The starting design is a 69-residue minibinder against a DUF5648 domain-containing protein from unclassified Cyanobacteriota.

Target sequence: MSIITPVYEYYAETPIWRYQYSPSPDIGEGWKRSGVAFFAFGSGEPNTVPVYRFFAKDPWRYYYSTNSTPPQGWLQDGPAFYAYKAQPASGSIPLYQYSAQNPWRYQYSLKDDLVSSGKAPGWTFEDAAFYIFDATPAV

Starting binder: RFETLIEAHNEIVEEVGVDNVLPLEIQEATKDEDGTVSTLKVLFKLKDGRKIVVDIDFVTQEFTYEIIN

Folding the sequences together gives this model.
Amino acid sequence: MSIITPVYEYYAETPIWRYQYSPSPDIGEGWKRSGVAFFAFGSGEPNTVPVYRFFAKDPWRYYYSTNSTPPQGWLQDGPAFYAYKAQPASGSIPLYQYSAQNPWRYQYSLKDDLVSSGKAPGWTFEDAAFYIFDATPAV
Amino acid sequence: RFETLIEAHNEIVEEVGVDNVLPLEIQEATKDEDGTVSTLKVLFKLKDGRKIVVDIDFVTQEFTYEIIN
């Protein structure tokens, strides 16, 4: 029996515009919950790996990756949820990464067309970051 | 089709409170002839001890739920 968890998007504007993703329904003072962004695994399933949260300052920002090694200038803040590193069997879909500047920040979405459709001005599409739960096959 | 699970989750959270909901258990799933999941049965376990069984039909984009003690 598989265990899935909603992963919420959180945003904050003060002191600087930034996003965070967490299965916790409350991540503390200064964050507003936008809603469920996607569903992921709450614990390891066969062929899944942890997705690590990384954070940095100047600007304060978050980034998510299946690579446990922080990029230069980032700190790893532990696993946030579990996902597939590559597109596996049916029942998974890509979660796409977007980045922006002023301030430097990341956002994640199930949609691959936010930049191309004009709905996300100022953002850069950075392709799939990892693969998450979906009730329908992705491919 | 994926949005139907989010809609079900949001309706339940509005009813019982987001802080009351634990990670969801997939109870059952059916696939159509193409291998695409067409229905899903999901169990919501609540911190207050209640359980909610949600039946989702991704083809019709409908869901129903039943509270179980």
């Amino acid at each position: 029996m598989s265990i899935i968890t909603p992963v919420y998007e959180y945003y904050a504007e003060t002191p600087i515009w930034r996003y965070q993703y967490s299965p916790s329904p409350d991540i503390g003072e200064g964050w507003k919950r936008s809603g469920v962004a996607f569903f992921a695994f709450g614990s390891g399933e066969p062929n899944t790996v942890p997705v690590y949260r990384f954070f940095a300052k100047d600007p304060w920002r978050y980034y998510y990756s299946t690579n446990s090694t922080p990029p230069q200038g980032w700190l790893q803040d532990g696993p946030a949820f579990y996902a597939y590193k590559a597109q596996p069997a049916s029942g998974s879909i890509p979660l796409y990464q977007y980045s922006a500047q002023n301030p430097w920040r990341y956002q994640y979405s199930l949609k691959d067309d936010l930049v191309s459709s004009g709905k996300a001005p100022g953002w850069t599409f950075e392709d799939a970051a990892f693969y998450i739960f979906d009730a329908t096959p992705a491919v | 089709r994926f949005e139907t699970l989010i809609e079900a989750h949001n309706e339940i959270v509005e009813e019982v409170g987001v802080d009351n909901v634990l990670p969801l258990e997939i109870q059952e799933a059916t696939k159509d002839e193409d291998g695409t999941v067409s229905t899903l049965k999901v169990l919501f376990k609540l911190k207050d001890g209640r359980k909610i069984v949600v039946d989702i039909d991704f083809v019709t984009q409908e869901f129903t739920y039943e509270i179980i003690n």

Every structure and outcome here is a computational prediction, and no binding has been measured. Residues belong to the binder unless labelled as the target's.

The binder's first strand pairs with a target strand, with backbone hydrogen bonds from L24 to target I4 and from I26 to target S2. Along the first helix, F2 meets target I93 and L110, L5 and I6 cover target F39, and H9 hydrogen-bonds to target Y8. In the loops, V18 rests against target Y8 and P25, and V37 against target A135.

## Candidate 1: L5F

According to the structural model, L5F decreases binding. Leucine sits against target F39, whereas the variant has no reliable placement, perhaps because a rigid ring crowds the helix. The starting design remains the current lead.

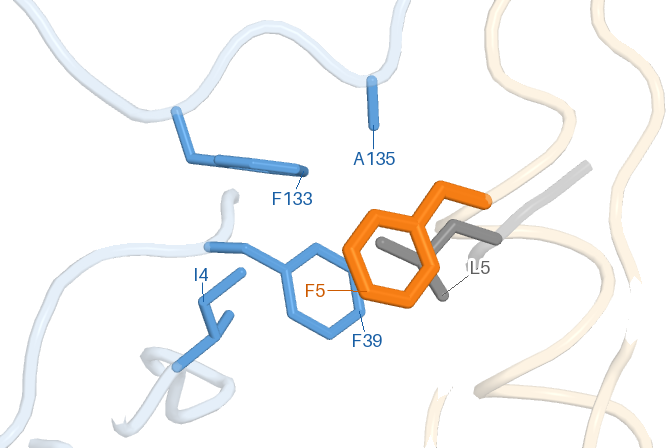
L5F, with the old side chain gray, the new one orange, and target I4, F39, F133 and A135 blue. Here and below, any dashes link polar atoms that lie close in one sampled model; a bond that most other predictions lack is treated as absent in the text.

## Candidate 2: R1H

The R1H change leaves predicted affinity about the same. Arginine touches target T136 and histidine finds no lasting partner, so that contact seems dispensable. The mutation is not kept.

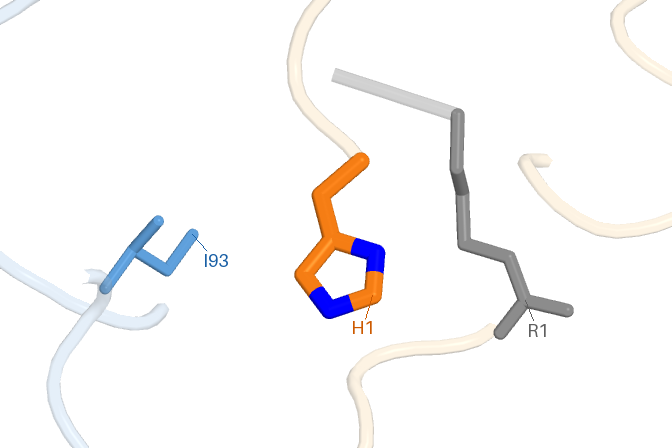
R1H and target I93, with the old binder overlaid on the new pose.

## Candidate 3: P23V, I26V

In this model, P23V with I26V appears to improve binding. V23 settles against target I3, which proline only grazes, and valine may better suit a strand. V26 preserves the backbone bond to target S2 and the contacts with target I4 and F133, while D19 gains target P25. Both mutations carry forward, their separate contributions unknown.

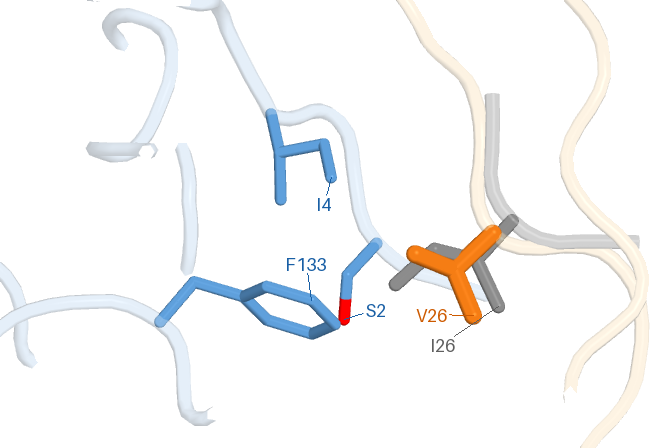
I26V beside target S2, I4 and F133.

## Candidate 4: L24A, V37I

The modeled complex suggests that L24A with V37I greatly loosens binding versus the current lead, and no dependable pose emerges. L24 lies against target I4 and F39, while V37 has no stable contact in the current lead, so lost hydrophobic bulk at 24 is the likelier cause. Both are dropped.

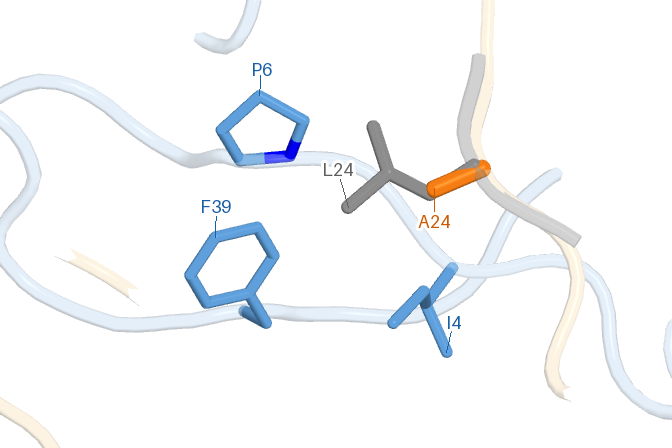
L24A beside target I4, P6 and F39.

## Candidate 5: D19F, L24M

My read on D19F with L24M is a probable loss in predicted affinity. F19 adds target D26 to its contacts and M24 adds target P6, but H9 trades target V36 for F39, and V18 loses target Y8. The additions may come at the cost of neighboring packing. The current lead stands.

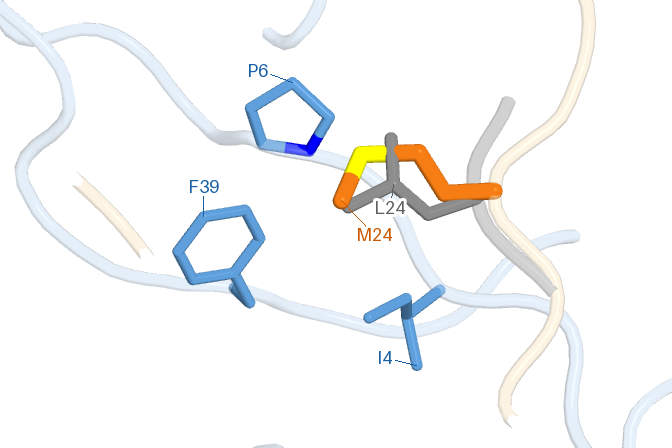
L24M beside target I4, P6 and F39.

## Candidate 6: H9Y, L24V, V26T

According to the model, H9Y, L24V and V26T together decrease binding. Y9 still hydrogen-bonds to target Y8 and reaches target F39, and T26 adds a hydrogen bond to the backbone of target S2. However, positions 24 and 6 both lose target F39, and D19 loses target P25. The extra bond apparently cannot repay the lost packing, and none is kept.

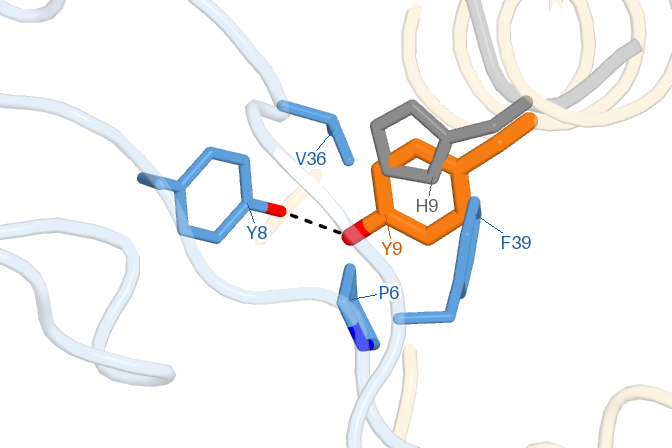
H9Y among target P6, Y8, V36 and F39.

## Candidate 7: R1H, V26S

The R1H and V26S changes sharply decrease predicted affinity, leaving the binder's placement uncertain. Since R1H alone is neutral in the starting design, suspicion falls on serine, probably too small and polar to cover target I4 and F133. The pair is discarded.

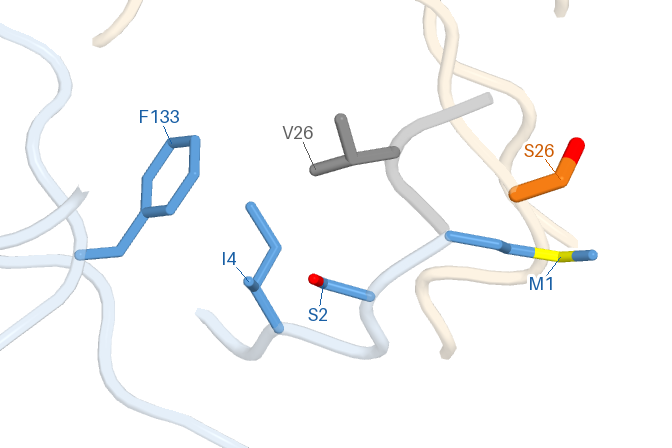
V26S overlaid on the earlier pose, near target M1, S2, I4 and F133.

## Candidate 8: V18F

In this model, V18F appears to leave the binder far worse at binding. Valine nestles among target Y8, P25 and R33, while the variant has no convincing pose, suggesting too little room for a phenyl ring. V18 stays.

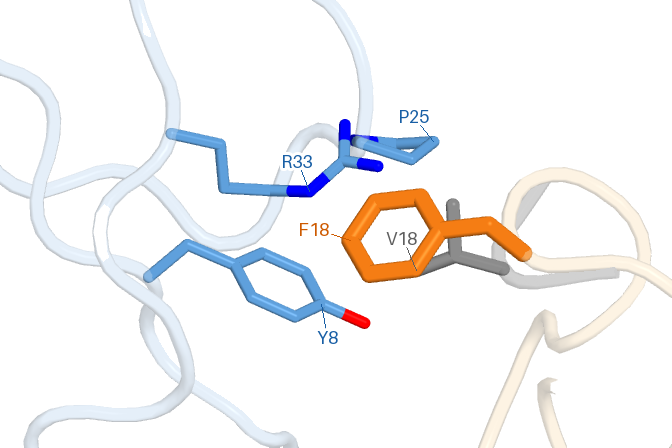
V18F beside target Y8, P25 and R33.

## Candidate 9: L5Y, E25Y, V26Y

The modeled complex suggests that L5Y, E25Y and V26Y greatly loosen binding, with no trustworthy pose. In the current lead, L5 and V26 share target F133, and E25 touches target M1 and I3. Three tyrosines plausibly overfill this surface, though none can be singled out. All are dropped.

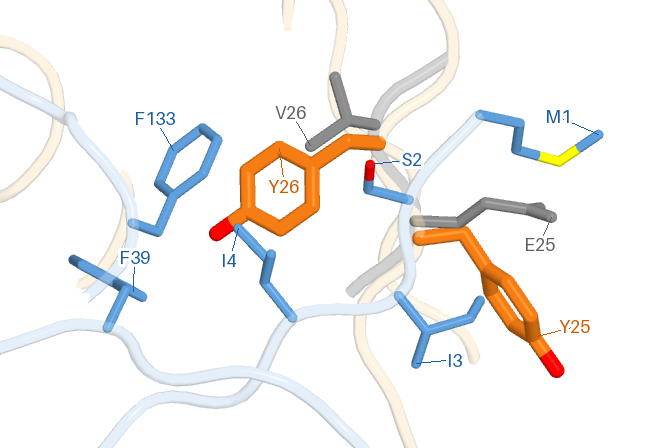
V26Y and E25Y overlaid on the earlier pose, near target M1, I3, I4 and F133.

## Candidate 10: H9Q

I read H9Q as a probable large loss in predicted affinity. Histidine lies against target P6, Y8 and V36 and hydrogen-bonds to that tyrosine. Glutamine can also form hydrogen bonds, yet the variant cannot be placed reliably, so the flat ring may matter. H9 stays.

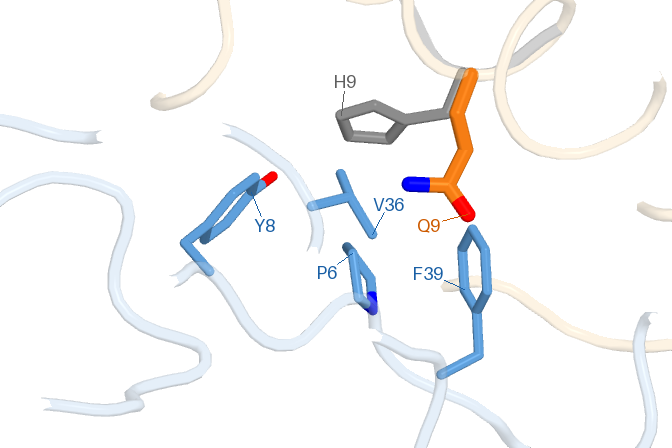
H9Q overlaid on the earlier pose, among target P6, Y8, V36 and F39.

## Candidate 11: F2L, E25V

According to the structural model, F2L with E25V increases binding. F2 has no persistent contact in the current lead, whereas L2 reaches target I93, L110 and F133, a hydrophobic patch that may suit a flexible aliphatic chain. V25 retains target M1 but loses target I3. Either mutation could contribute, and both carry forward.

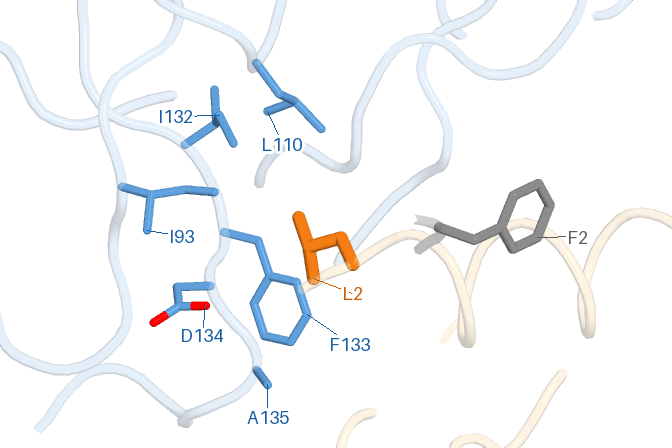
F2L near target I93, L110 and F133, with the old binder overlaid on the new pose.

## Candidate 12: V18I, V25I, V37P

The V18I, V25I and V37P changes increase predicted affinity. Their partners are unchanged: target Y8, P25 and R33 for I18, target M1 for I25, and target A135 and T136 for P37. D19 loses target P25. The contacts do not explain the gain, though fuller packing or a stiffer loop might. This becomes the current lead.

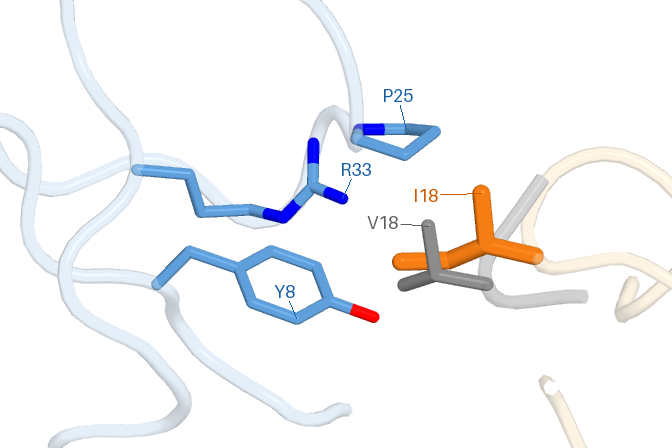
V18I beside target Y8, P25 and R33.

## Candidate 13: I18Q, K31R

In this model, I18Q with K31R appears to weaken binding. Q18 replaces packing against target Y8 and R33 with hydrogen bonds, R31 leaves target P137 for a salt bridge with target D134, and H9 loses target V36. Polar groups must shed water to pair, which may make this a poor exchange. The current lead stands.

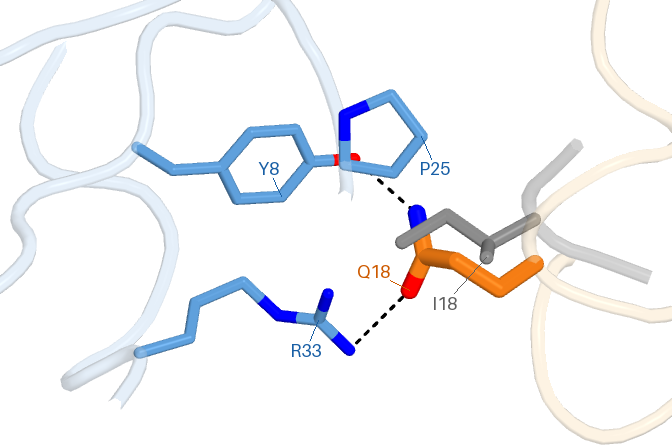
I18Q beside target Y8, P25 and R33.

## Candidate 14: R1S

The modeled complex suggests that R1S tightens binding versus the current lead. Neither residue holds a consistent target contact here, so the interface offers no explanation. Serine may help cap the start of the helix. It carries forward.

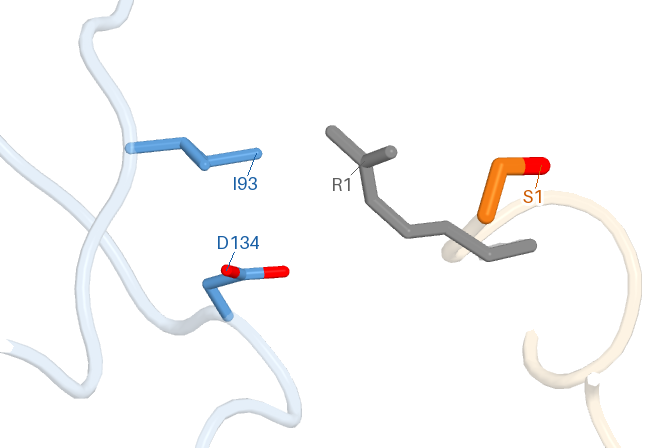
R1S with target I93 and D134.

## Candidate 15: A29G, K31R, F44Y

My read on A29G, K31R and F44Y is a probable gain in predicted affinity. Positions 29 and 31 give up target P137 and only brush the surface, and position 44 has no regular partner before or after. V23 regains target I3, P37 loses target T136, and H9 stops packing against target Y8. These shifts leave the gain unexplained. All three are kept.

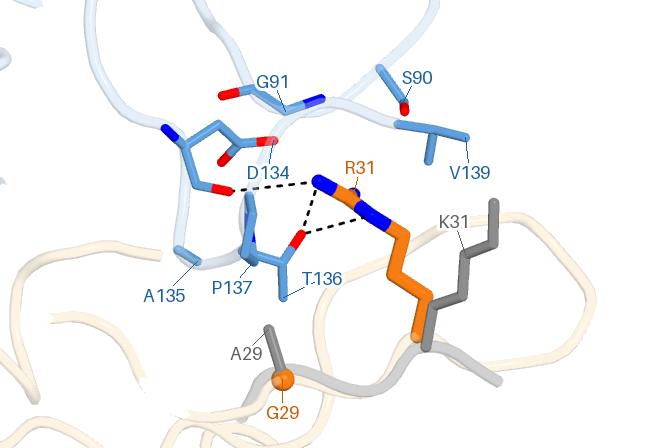
K31R and A29G with target S90, G91, D134, T136 and P137.

## Candidate 16: L2W, L5V, I6S

According to the model, L2W, L5V and I6S greatly decrease binding, and no credible pose remains. The residues they replace form a hydrophobic helix face across target V36, F39, I93, L110 and F133. Enlarging one, shortening another and making the third polar probably spoils that fit. None is kept.

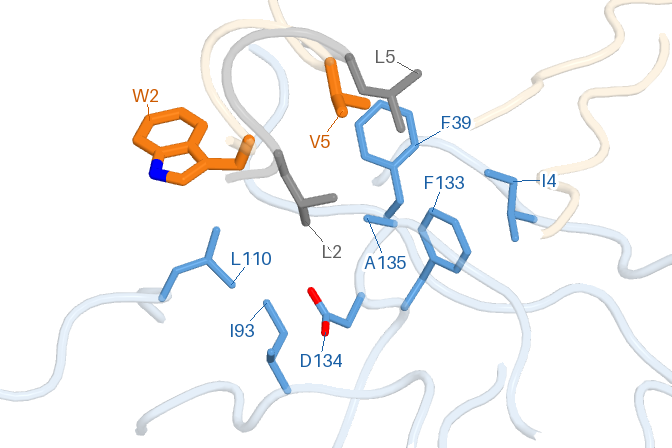
L2W and L5V overlaid on the earlier pose, near target F39, I93, L110 and F133.

## The resulting design

Candidate 15 is the best overall, with a confidently modeled interface and far better predicted binding than the start. It carries R1S, F2L, V18I, P23V, E25I, I26V, A29G, K31R, V37P and F44Y.

Final binder: SLETLIEAHNEIVEEVGIDNVLVLIVQEGTRDEDGTPSTLKVLYKLKDGRKIVVDIDFVTQEFTYEIIN

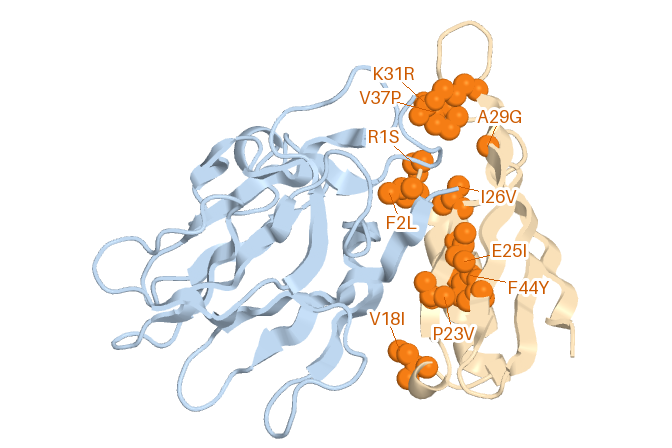
The final complex, with the target pale blue, the binder pale orange, and side chains that differ from the start as orange spheres.

## What the predictions favor

The predictions favor a paired strand and a helix sharing the hydrophobic surface around target I4, F39 and F133. On the strand, positions 24 and 26 supply the backbone hydrogen bonds, with leucine preferred at 24 and valine or isoleucine at 26. Beside them, β-branched V23 and I25 cover target I3 and M1. On the helix, the favored face is aliphatic L2, L5 and I6, followed by histidine at 9 to bond with target Y8. Position 18 suits isoleucine or valine against target Y8, P25 and R33. P37 and L40 complete the interface at target A135 and F133, and serine is favored at 1 despite lacking a steady contact.

The clearest things to avoid are phenylalanine at 5 or 18 and glutamine at 9, each tested alone. Combined mutations also argue, less directly, against replacing L24, placing polar residues at 6, 18 or 26, or adding large rings at 2 or 26. In these models, closely fitting, medium-sized hydrophobic side chains serve this target better than extra bulk or extra polar bonds.